Designing a nanobody against a FeoA-like domain

A binder that covers a mixed protein surface must bury the hydrophobic side chains while leaving the charged ones with either water or a partner. That was the problem posed by this target, a ferrous iron transporter FeoA-like domain-containing protein from Gammaproteobacteria. Its site spanned helices, strands and loops, with leucine and isoleucine lying among arginine, lysine and aspartate.

Target sequence: MQSRTLAQVSPGHRVRLVSIRGDRALSRRLLALGLTVGNEVEVLHSRKGDVIVGRGGNRLALGHDIADRVVIEELG

Starting nanobody (VHH) sequence: EVQLLESGGGLVQPGGSLRLSCAASGFTLSSYVMSWVRQAPGKGPEWVSAIIGSSGLTDYADSVKGRFTISRDNSKNTLYLQMNSLRAEDTAVYYCAKLDGFIYNYIDYRGQGTLVTVSS

Computed backbone of the complex, before any changes:
């Protein structure tokens, strides 16, 4: 069963972060930006795995290398 | 050494157009998230637009959406902002910014700015 990543989510969908595949430095950087496991974001735009997400009035641009390391579950 | 040099600002009447340029050196523009930020007199900085270097995916502040277009020419390592239907509220110093990875509010470097004045 293949896990879905943030890079695979279509615009207009809200997701919850489940895990971050990467080293502690990456997780710490994302945490400092408010992007941690259990948090919810909306995918506002995407192209070729690059995404722009919204969280709390802020927008974050994540390149596909980073977005593909963020495991998510879609929210209904 | 990272350098960003903005140009193309000037005085324009409401409804007019300007094209801003940002010549980048010391890094490859297409490897980073690039943005335009503006600061009106007496106000804090306001994010305007961003482009993700790898895919070319763009985003805009609601206040400029439909009027401004961010673009780039990777062969010239240059970022652009086409500004149409300009309004007095667009008066500001416009800065080109290289972001630290992936956050609009975390500017790594910015240029000296170019002044845009929209006045009748």
């Amino acid at each position: 069963m293949q896990s879905r990543t943030l890079a695979q989510v279509s615009p207009g969908h809200r997701v919850r972060l489940v895990s971050i595949r990467g080293d502690r430095a990456l997780s710490r950087r994302l945490l400092a930006l408010g992007l941690t496991v259990g948090n919810e974001v909306e995918v506002l735009h995407s192209r070729k795995g690059d995404v722009i997400v919204g969280r709390g009035g802020n927008r974050l641009a994540l390149g596909h290398d980073i977005a593909d390391r963020v495991v998510i579950e879609e929210l209904g | 050494e990272v350098q960003l040099l903005e140009s193309g600002g000037g005085l324009v009447q409401p409804g007019g157009s300007l094209r801003l340029s940002c010549a980048a050196s010391g890094f490859t523009l297409s490897s980073y998230v690039m943005s335009w930020v503006r600061q009106a007199p007496g106000k804090g900085p306001e994010w305007v637009s961003a482009i993700i270097g790898s895919s070319g995916l763009t985003d805009y502040a609601d206040s400029v959406k439909g009027r401004f277009t961010i673009s780039r020419d990777n062969s010239k390592n240059t970022l652009y902002l086409q500004m149409n239907s300009l309004r007095a509220e667009d008066t500001a110093v416009y800065y080109c910014a290289k972001l630290d990875g992936f956050i609009y509010n975390y500017i790594d470097y910015r240029g000296q700015g170019t002044l845009v004045t929209v006045s009748s």

All structures and binding effects were computed with a model, and none was measured. Residues are numbered sequentially along each chain, not by an antibody scheme. In each trial, a script made one or more swaps in the binding loops (CDRs) of the baseline, the best design up to that point. The first baseline was the starting nanobody, which could not be placed reliably on the target.

1. The swaps V33->I in CDR1, I52->F in CDR2, and G101->I and I103->S in CDR3 gave a predicted gain. The nanobody now took up a defined position. Its F52 lay against target D50, I52, A61, L62 and G63, and its I33 met target A61. In CDR3, I101 rested against the target's helical residues R29 and I66, while S103 only grazed target L33, R59 and L60. The larger hydrophobic side chains plausibly buried more of the strands and helices, although no single swap could be credited. All four were carried into the new baseline.

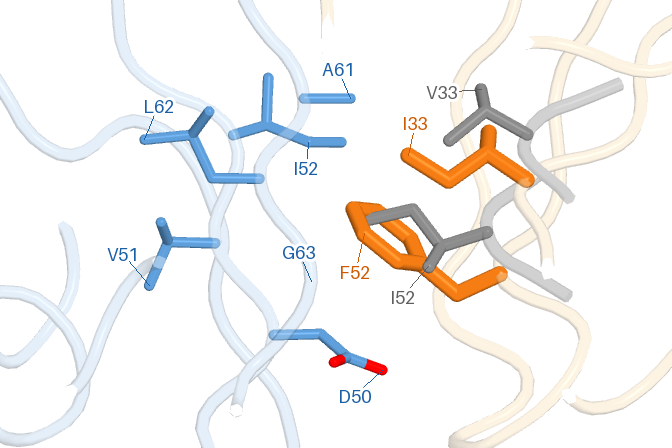
Binder swaps I52->F and V33->I, with old side chains in gray, new ones in orange, and target D50, I52, A61, L62 and G63 in blue. Only one of the repeated predictions is pictured each time, with dashes for its possible hydrogen bonds; only those that persist from model to model count as bonds in the text.

2. The CDR2 pair G56->W and T58->I was predicted to diminish binding. In the baseline, G56 had only brushed target R47, and T58 had been just as distant from target I52. The variant had no dependable placement, so any new contacts were unknown. Glycine permits backbone angles that tryptophan disfavors, and the loop may have needed that freedom, but the two swaps were not separated.

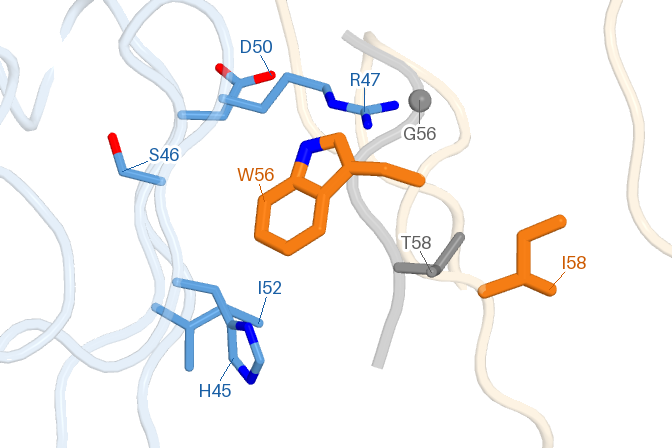
Binder swaps G56->W and T58->I, shown with target H45, S46, R47, D50 and I52.

3. Combining F52->S in CDR2 with Y104->F in CDR3 produced a large predicted loss. Binder F52 had covered the strand surface around target I52 and A61, and Y104 had leaned on target R59. No reliable complex remained. Serine removed an entire ring, whereas phenylalanine removed only a hydroxyl, so position 52 was the likelier cause.

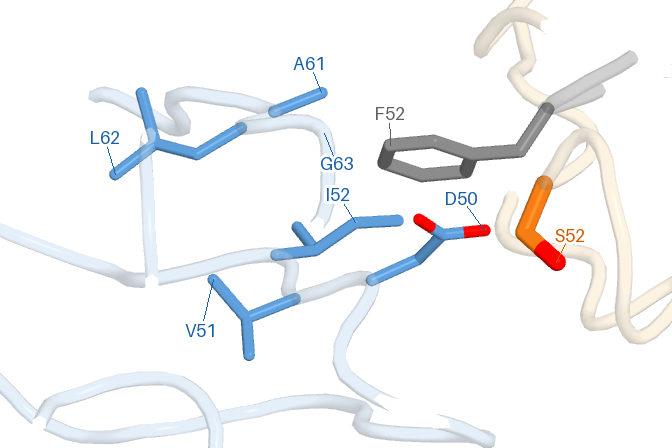
Binder swap F52->S, with target D50, V51, I52, A61, L62 and G63.

4. With S54->D, T58->I and D59->E in CDR2 and I101->V in CDR3, the nanobody was expected to be a weaker binder. Its position on the target became uncertain. Binder S54 had hydrogen-bonded to target D50, so aspartate there could have brought like charges together. Binder D59 had formed a salt bridge with target R59, which the longer glutamate might have misaligned. Valine also offered less surface to target R29 and I66, while T58 had made little contact. Any of these changes could have contributed.

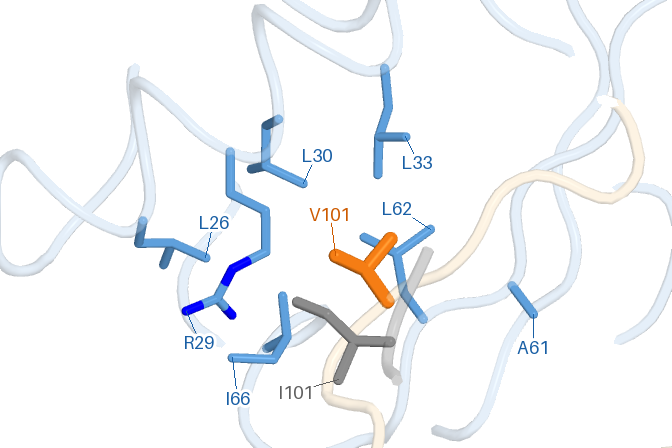
Binder swap I101->V, among target R29, L30, L33, L62 and I66.

5. The single CDR2 swap S55->T brought a predicted loss. Serine had nestled against target R47, K48 and D50, with backbone hydrogen bonds to R47 and D50 and a further hydrogen bond to D50. Threonine kept that further bond and the contacts with target R47, but lost the backbone bond to D50 and the packing against K48 and D50. Since both side chains carry a hydroxyl, the added methyl group probably disturbed a close fit.

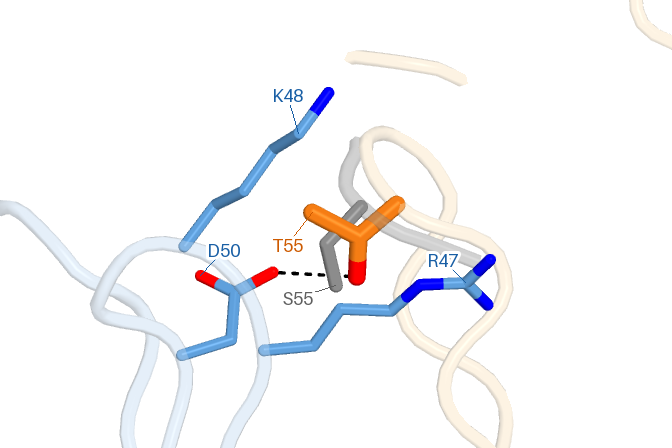
Binder swap S55->T, beside target R47, K48 and D50.

6. In CDR3, S103->V and Y104->N together were predicted to diminish binding. S103 had lightly touched target L33, R59 and L60, and the Y104 ring had lain against target R59. The variant could not be positioned with confidence. An aromatic ring offers arginine a broad face that asparagine lacks, which may explain the result, and the effect of valine alone remained unknown.

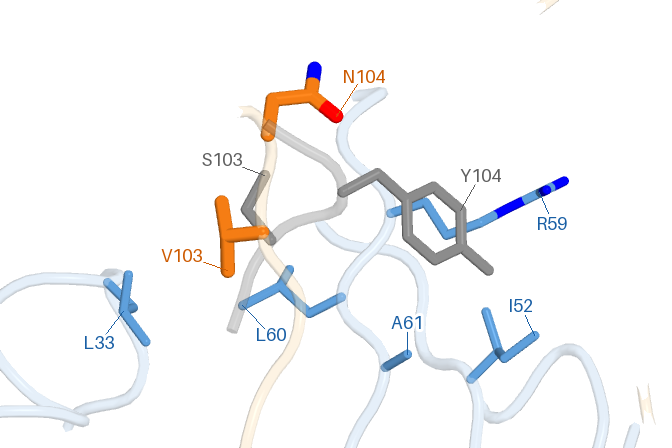
Binder swaps S103->V and Y104->N, with target L33, R59, L60 and A61.

7. The CDR2 swaps F52->R and S55->E led to a large predicted loss, with no well-defined complex. Arginine put a charge where the phenyl ring had covered target I52, A61 and L62. Glutamate put a longer, acidic side chain where serine had bonded to target D50. The cost of burying a charge and repulsion between acids were both plausible causes.

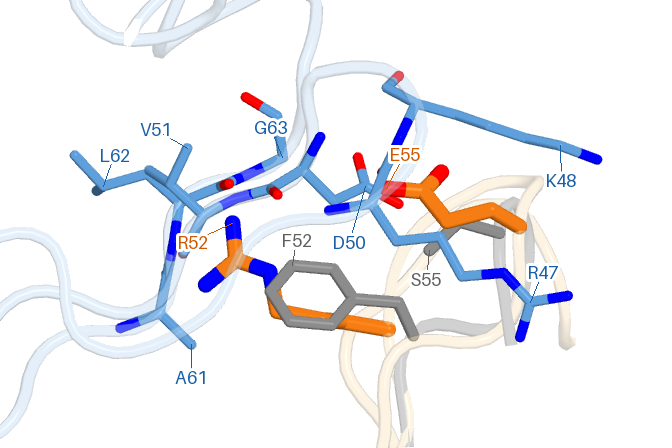
Binder swaps F52->R and S55->E, laid onto the baseline's pose beside target R47, K48, D50, A61 and L62.

8. Pairing F52->R with S54->Y, also in CDR2, gave a design expected to be a much weaker binder. The swaps removed the ring that had covered the target strands and the serine that had bonded to target D50, and no trustworthy placement emerged. Arginine might in principle have paired with target D50, but neither this trial nor trial 7 suggested that such pairing could replace aromatic packing.

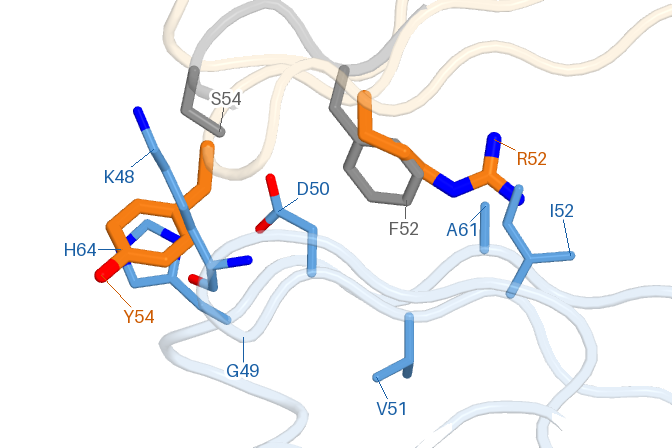
Binder swaps F52->R and S54->Y, laid onto the baseline's pose beside target K48, D50, I52, A61 and H64.

9. L57->I in CDR2 and D100->Y in CDR3 were together predicted to diminish binding. Binder L57 had lain across target H45, S46, R47, D50 and I52, and D100 had formed a salt bridge with target R29. The variant's contacts could not be assigned. Tyrosine could not supply the negative charge, and isoleucine, which branches nearer the backbone than leucine, may have fitted the strands less well.

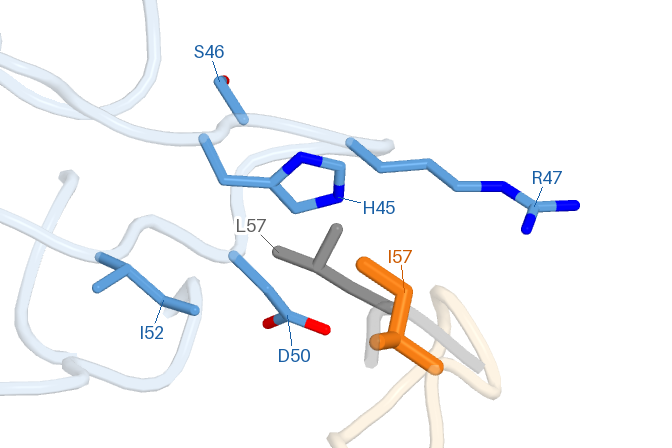
Binder swap L57->I, facing target H45, S46, R47, D50 and I52.

10. S54->R and L57->I in CDR2, made with Y104->E and I107->L in CDR3, resulted in a predicted loss. The set altered the hydrogen bond to target D50, the packing near target H45 and the ring against target R59, while binder I107 had had no lasting contact. On paper, the new arginine and glutamate complemented target D50 and R59, yet no reliable complex formed. Opposite charges were apparently not enough in this combination.

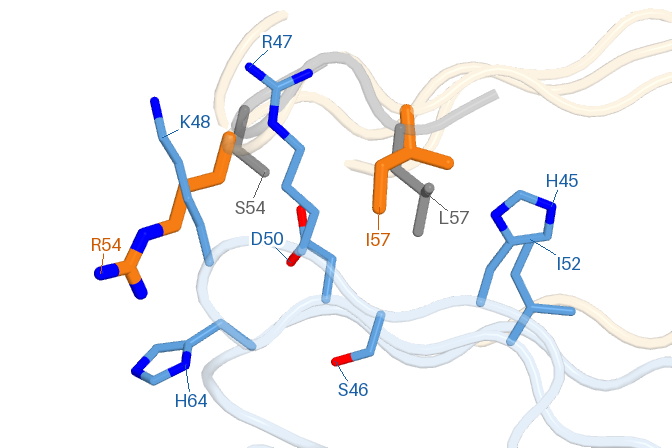
Binder swaps L57->I and S54->R, with target H45, R47, K48, D50, I52 and H64.

11. On its own, S54->M in CDR2 was predicted to diminish binding. Methionine replaced the hydroxyl that had bonded to target D50 with a longer, nonpolar chain, and the nanobody's placement became uncertain. Either the missing bond or the added bulk could have been responsible. Aspartate, tyrosine and arginine, tried here in earlier combinations, are also larger than serine.

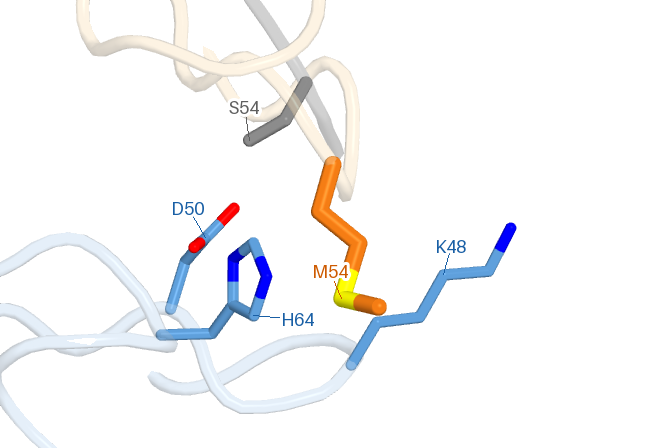
Binder swap S54->M, near target K48, D50 and H64.

12. Changing CDR2 with F52->V, S54->M, S55->R and L57->I caused a large predicted loss. The original residues had together held the target from H45 across to G63, and the variant found no dependable position. S54->M was already unfavorable alone. The greater loss here may have reflected valine covering less surface than phenylalanine, or arginine crowding the basic target residues R47 and K48.

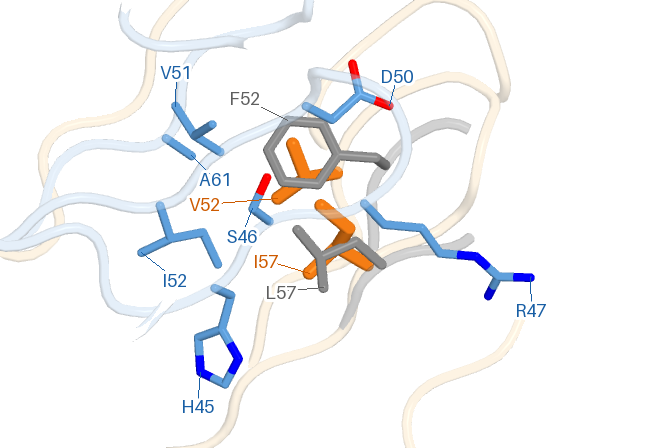
Binder swaps L57->I and F52->V, with target H45, R47, D50, I52 and A61.

13. A design carrying F52->W in CDR2 and F102->L in CDR3 was expected to be a weaker binder. Binder F52 had sat on the target strands and F102 against target L33, but neither replacement could be located reliably. Tryptophan may have been too bulky. The loss was smaller than in trials with serine, arginine or valine at position 52, consistent with a preference for a ring, although the accompanying swaps differed.

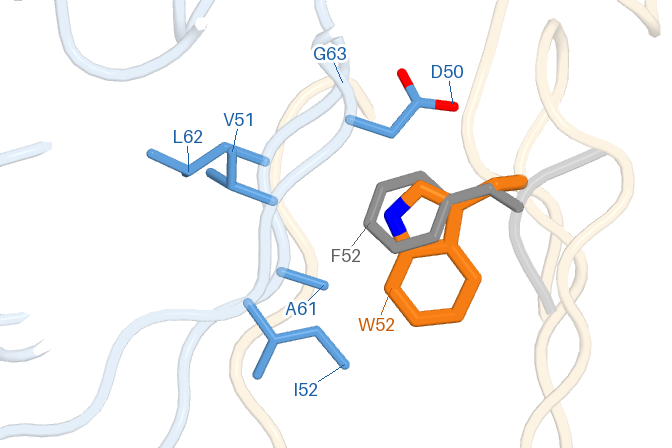
Binder swap F52->W, over target D50, V51, I52, A61, L62 and G63.

14. I33->V in CDR1, L57->I in CDR2, and N105->K and I107->V in CDR3 were predicted to diminish binding sharply. Binder I33 had touched target A61 and L57 had covered the strand around target S46, whereas N105 and I107 had made no persistent contact. With the variant's placement uncertain, the contacts did not explain the size of the loss. Poorer packing and an added positive charge near an arginine-rich site were both possible.

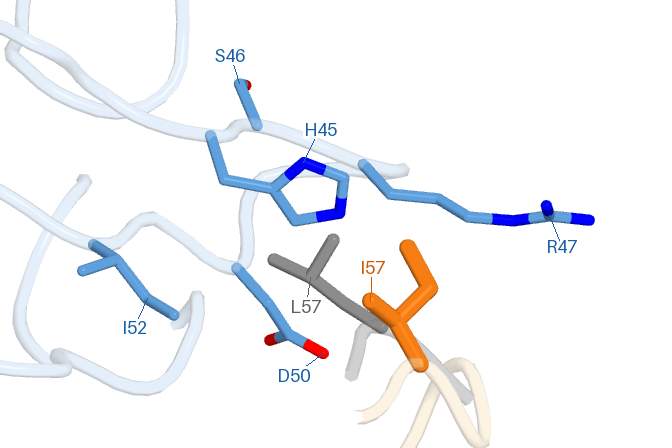
Binder swap L57->I, alongside target H45, S46, R47, D50 and I52.

15. The CDR3 swaps L99->S and F102->L produced a large predicted gain. Where F102 had rested on target L33, L102 packed against target A61 and formed a backbone-to-backbone hydrogen bond with it. Position 99 had no lasting target contact before or after. Elsewhere, binder I33 reached target L62 and Y104 reached target L60, while binder S54 lost its hydrogen bond to target D50 and L57 no longer touched that residue.

The pattern suggested that CDR3 had settled more closely along the target strand. Because F102->L had also been part of the loss in trial 13, either its effect depended on the partner swap or the partners drove the outcomes. Both swaps entered the baseline.

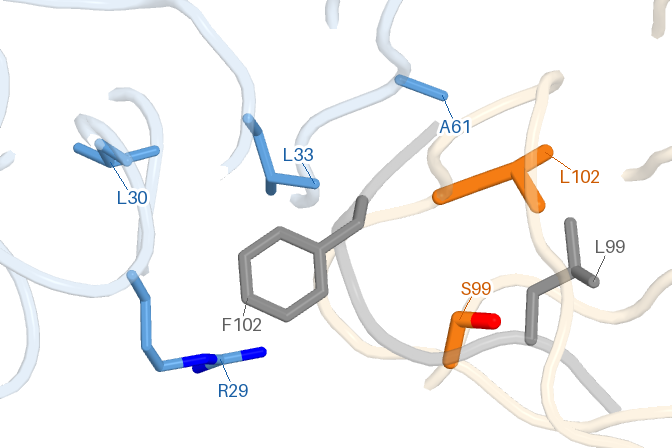
Binder swaps F102->L and L99->S, with target R29, L30, L33 and A61.

16. With I33->M in CDR1, G56->Q in CDR2, and D100->V and Y104->Q in CDR3, the design was expected to be a much weaker binder. In the new baseline, D100 had a salt bridge to target R29 and a backbone hydrogen bond with target G63. Binder Y104 covered target R59, L60 and A61, I33 met target A61 and L62, and G56 skimmed target R47. The variant had no reliable placement. Removing both the charge and the ring was a plausible cause, though neither was tested alone.

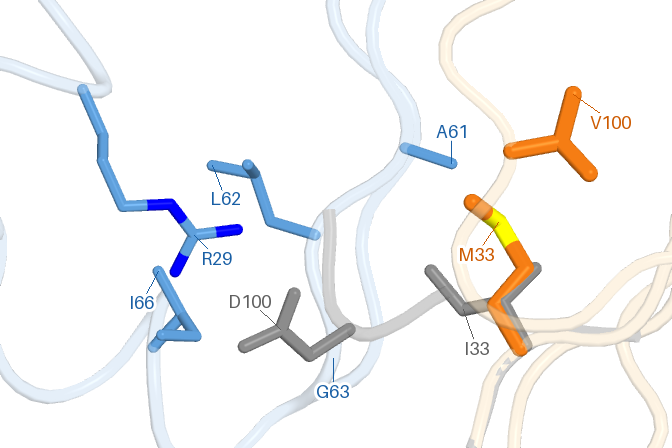
Binder swaps I33->M and D100->V, laid onto the baseline's pose beside target R29, A61, L62, G63 and I66.

17. The lone CDR3 swap N105->Y gave a predicted loss. In this baseline, asparagine had hydrogen-bonded to target N58. Tyrosine instead packed against that residue and bonded to the backbone of target G57. Binder Y104 gained a backbone hydrogen bond with target R59, but S55 lost its backbone bond to target D50. The new contacts in CDR3 may thus have come at the expense of the fit in CDR2, and N105 was retained.

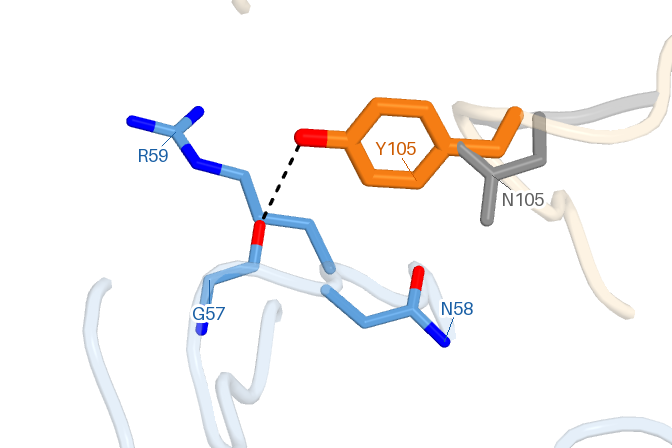
Binder swap N105->Y, next to target G57, N58 and R59.

18. S103->T, alone in CDR3, was predicted to boost binding. Serine had scarcely reached target L33, R59 and L60, whereas threonine packed against target L33 and L60. Its extra methyl group probably filled space beside these leucines, and the swap was kept. The same chemical change had been unfavorable at position 55, where serine already fitted closely among polar groups, so the value of a methyl group appeared to depend on its surroundings.

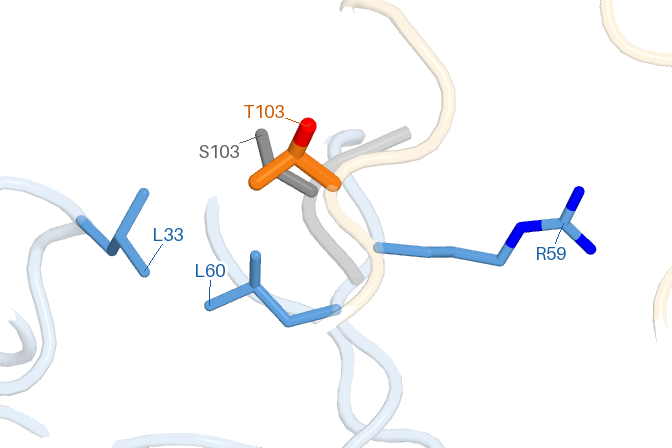
Binder swap S103->T, beside target L33, R59 and L60.

The best design overall combined the swaps of trials 1, 15 and 18 and was expected to be a much stronger binder than the starting nanobody. Its net changes were V33->I, I52->F, L99->S, G101->I, F102->L and I103->T, and its interface was modelled with confidence.

Final sequence: EVQLLESGGGLVQPGGSLRLSCAASGFTLSSYIMSWVRQAPGKGPEWVSAIFGSSGLTDYADSVKGRFTISRDNSKNTLYLQMNSLRAEDTAVYYCAKSDILTYNYIDYRGQGTLVTVSS

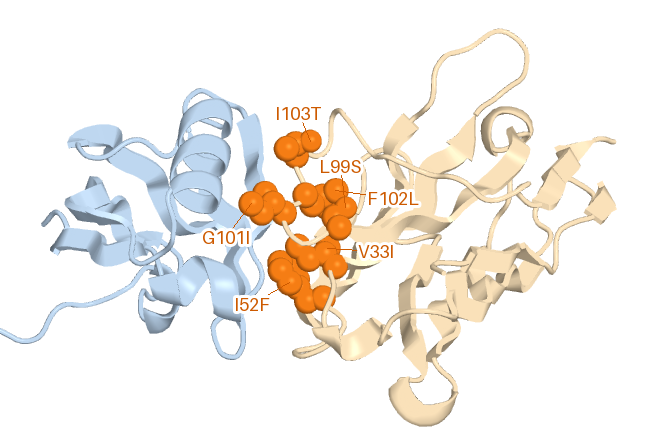
The whole final complex, with the target in pale blue, the binder in pale orange, and side chains that differ from the start as orange spheres.

For this target, the predictions favored hydrophobic cover of the strands and neighboring helices. That meant phenylalanine at binder position 52 over target I52 and A61, isoleucine at 33 against target A61 and L62, leucine at 57 along target H45 to R47, and isoleucine at 101 against target R29, L33, L62 and I66. In CDR3 they also favored L102, introduced with S99 and bonded through its backbone to target A61, the small branched T103 against target L33 and L60, and the Y104 ring along target R59 to A61. The favored polar contacts were a small serine at 55, hydrogen-bonded to target R47 and D50, and aspartates at 59 and 100, paired with target R59 and R29 respectively.

Single swaps argued against methionine at binder position 54, threonine at 55 and tyrosine at 105, each larger than the polar residue it replaced. Combined swaps argued, less directly, against replacing F52, G56, L57, D100 or Y104, and against adding a charge merely because an opposite one lay nearby. Overall, the predictions favored added bulk where it met open nonpolar surface, and small polar side chains where the fit was already close.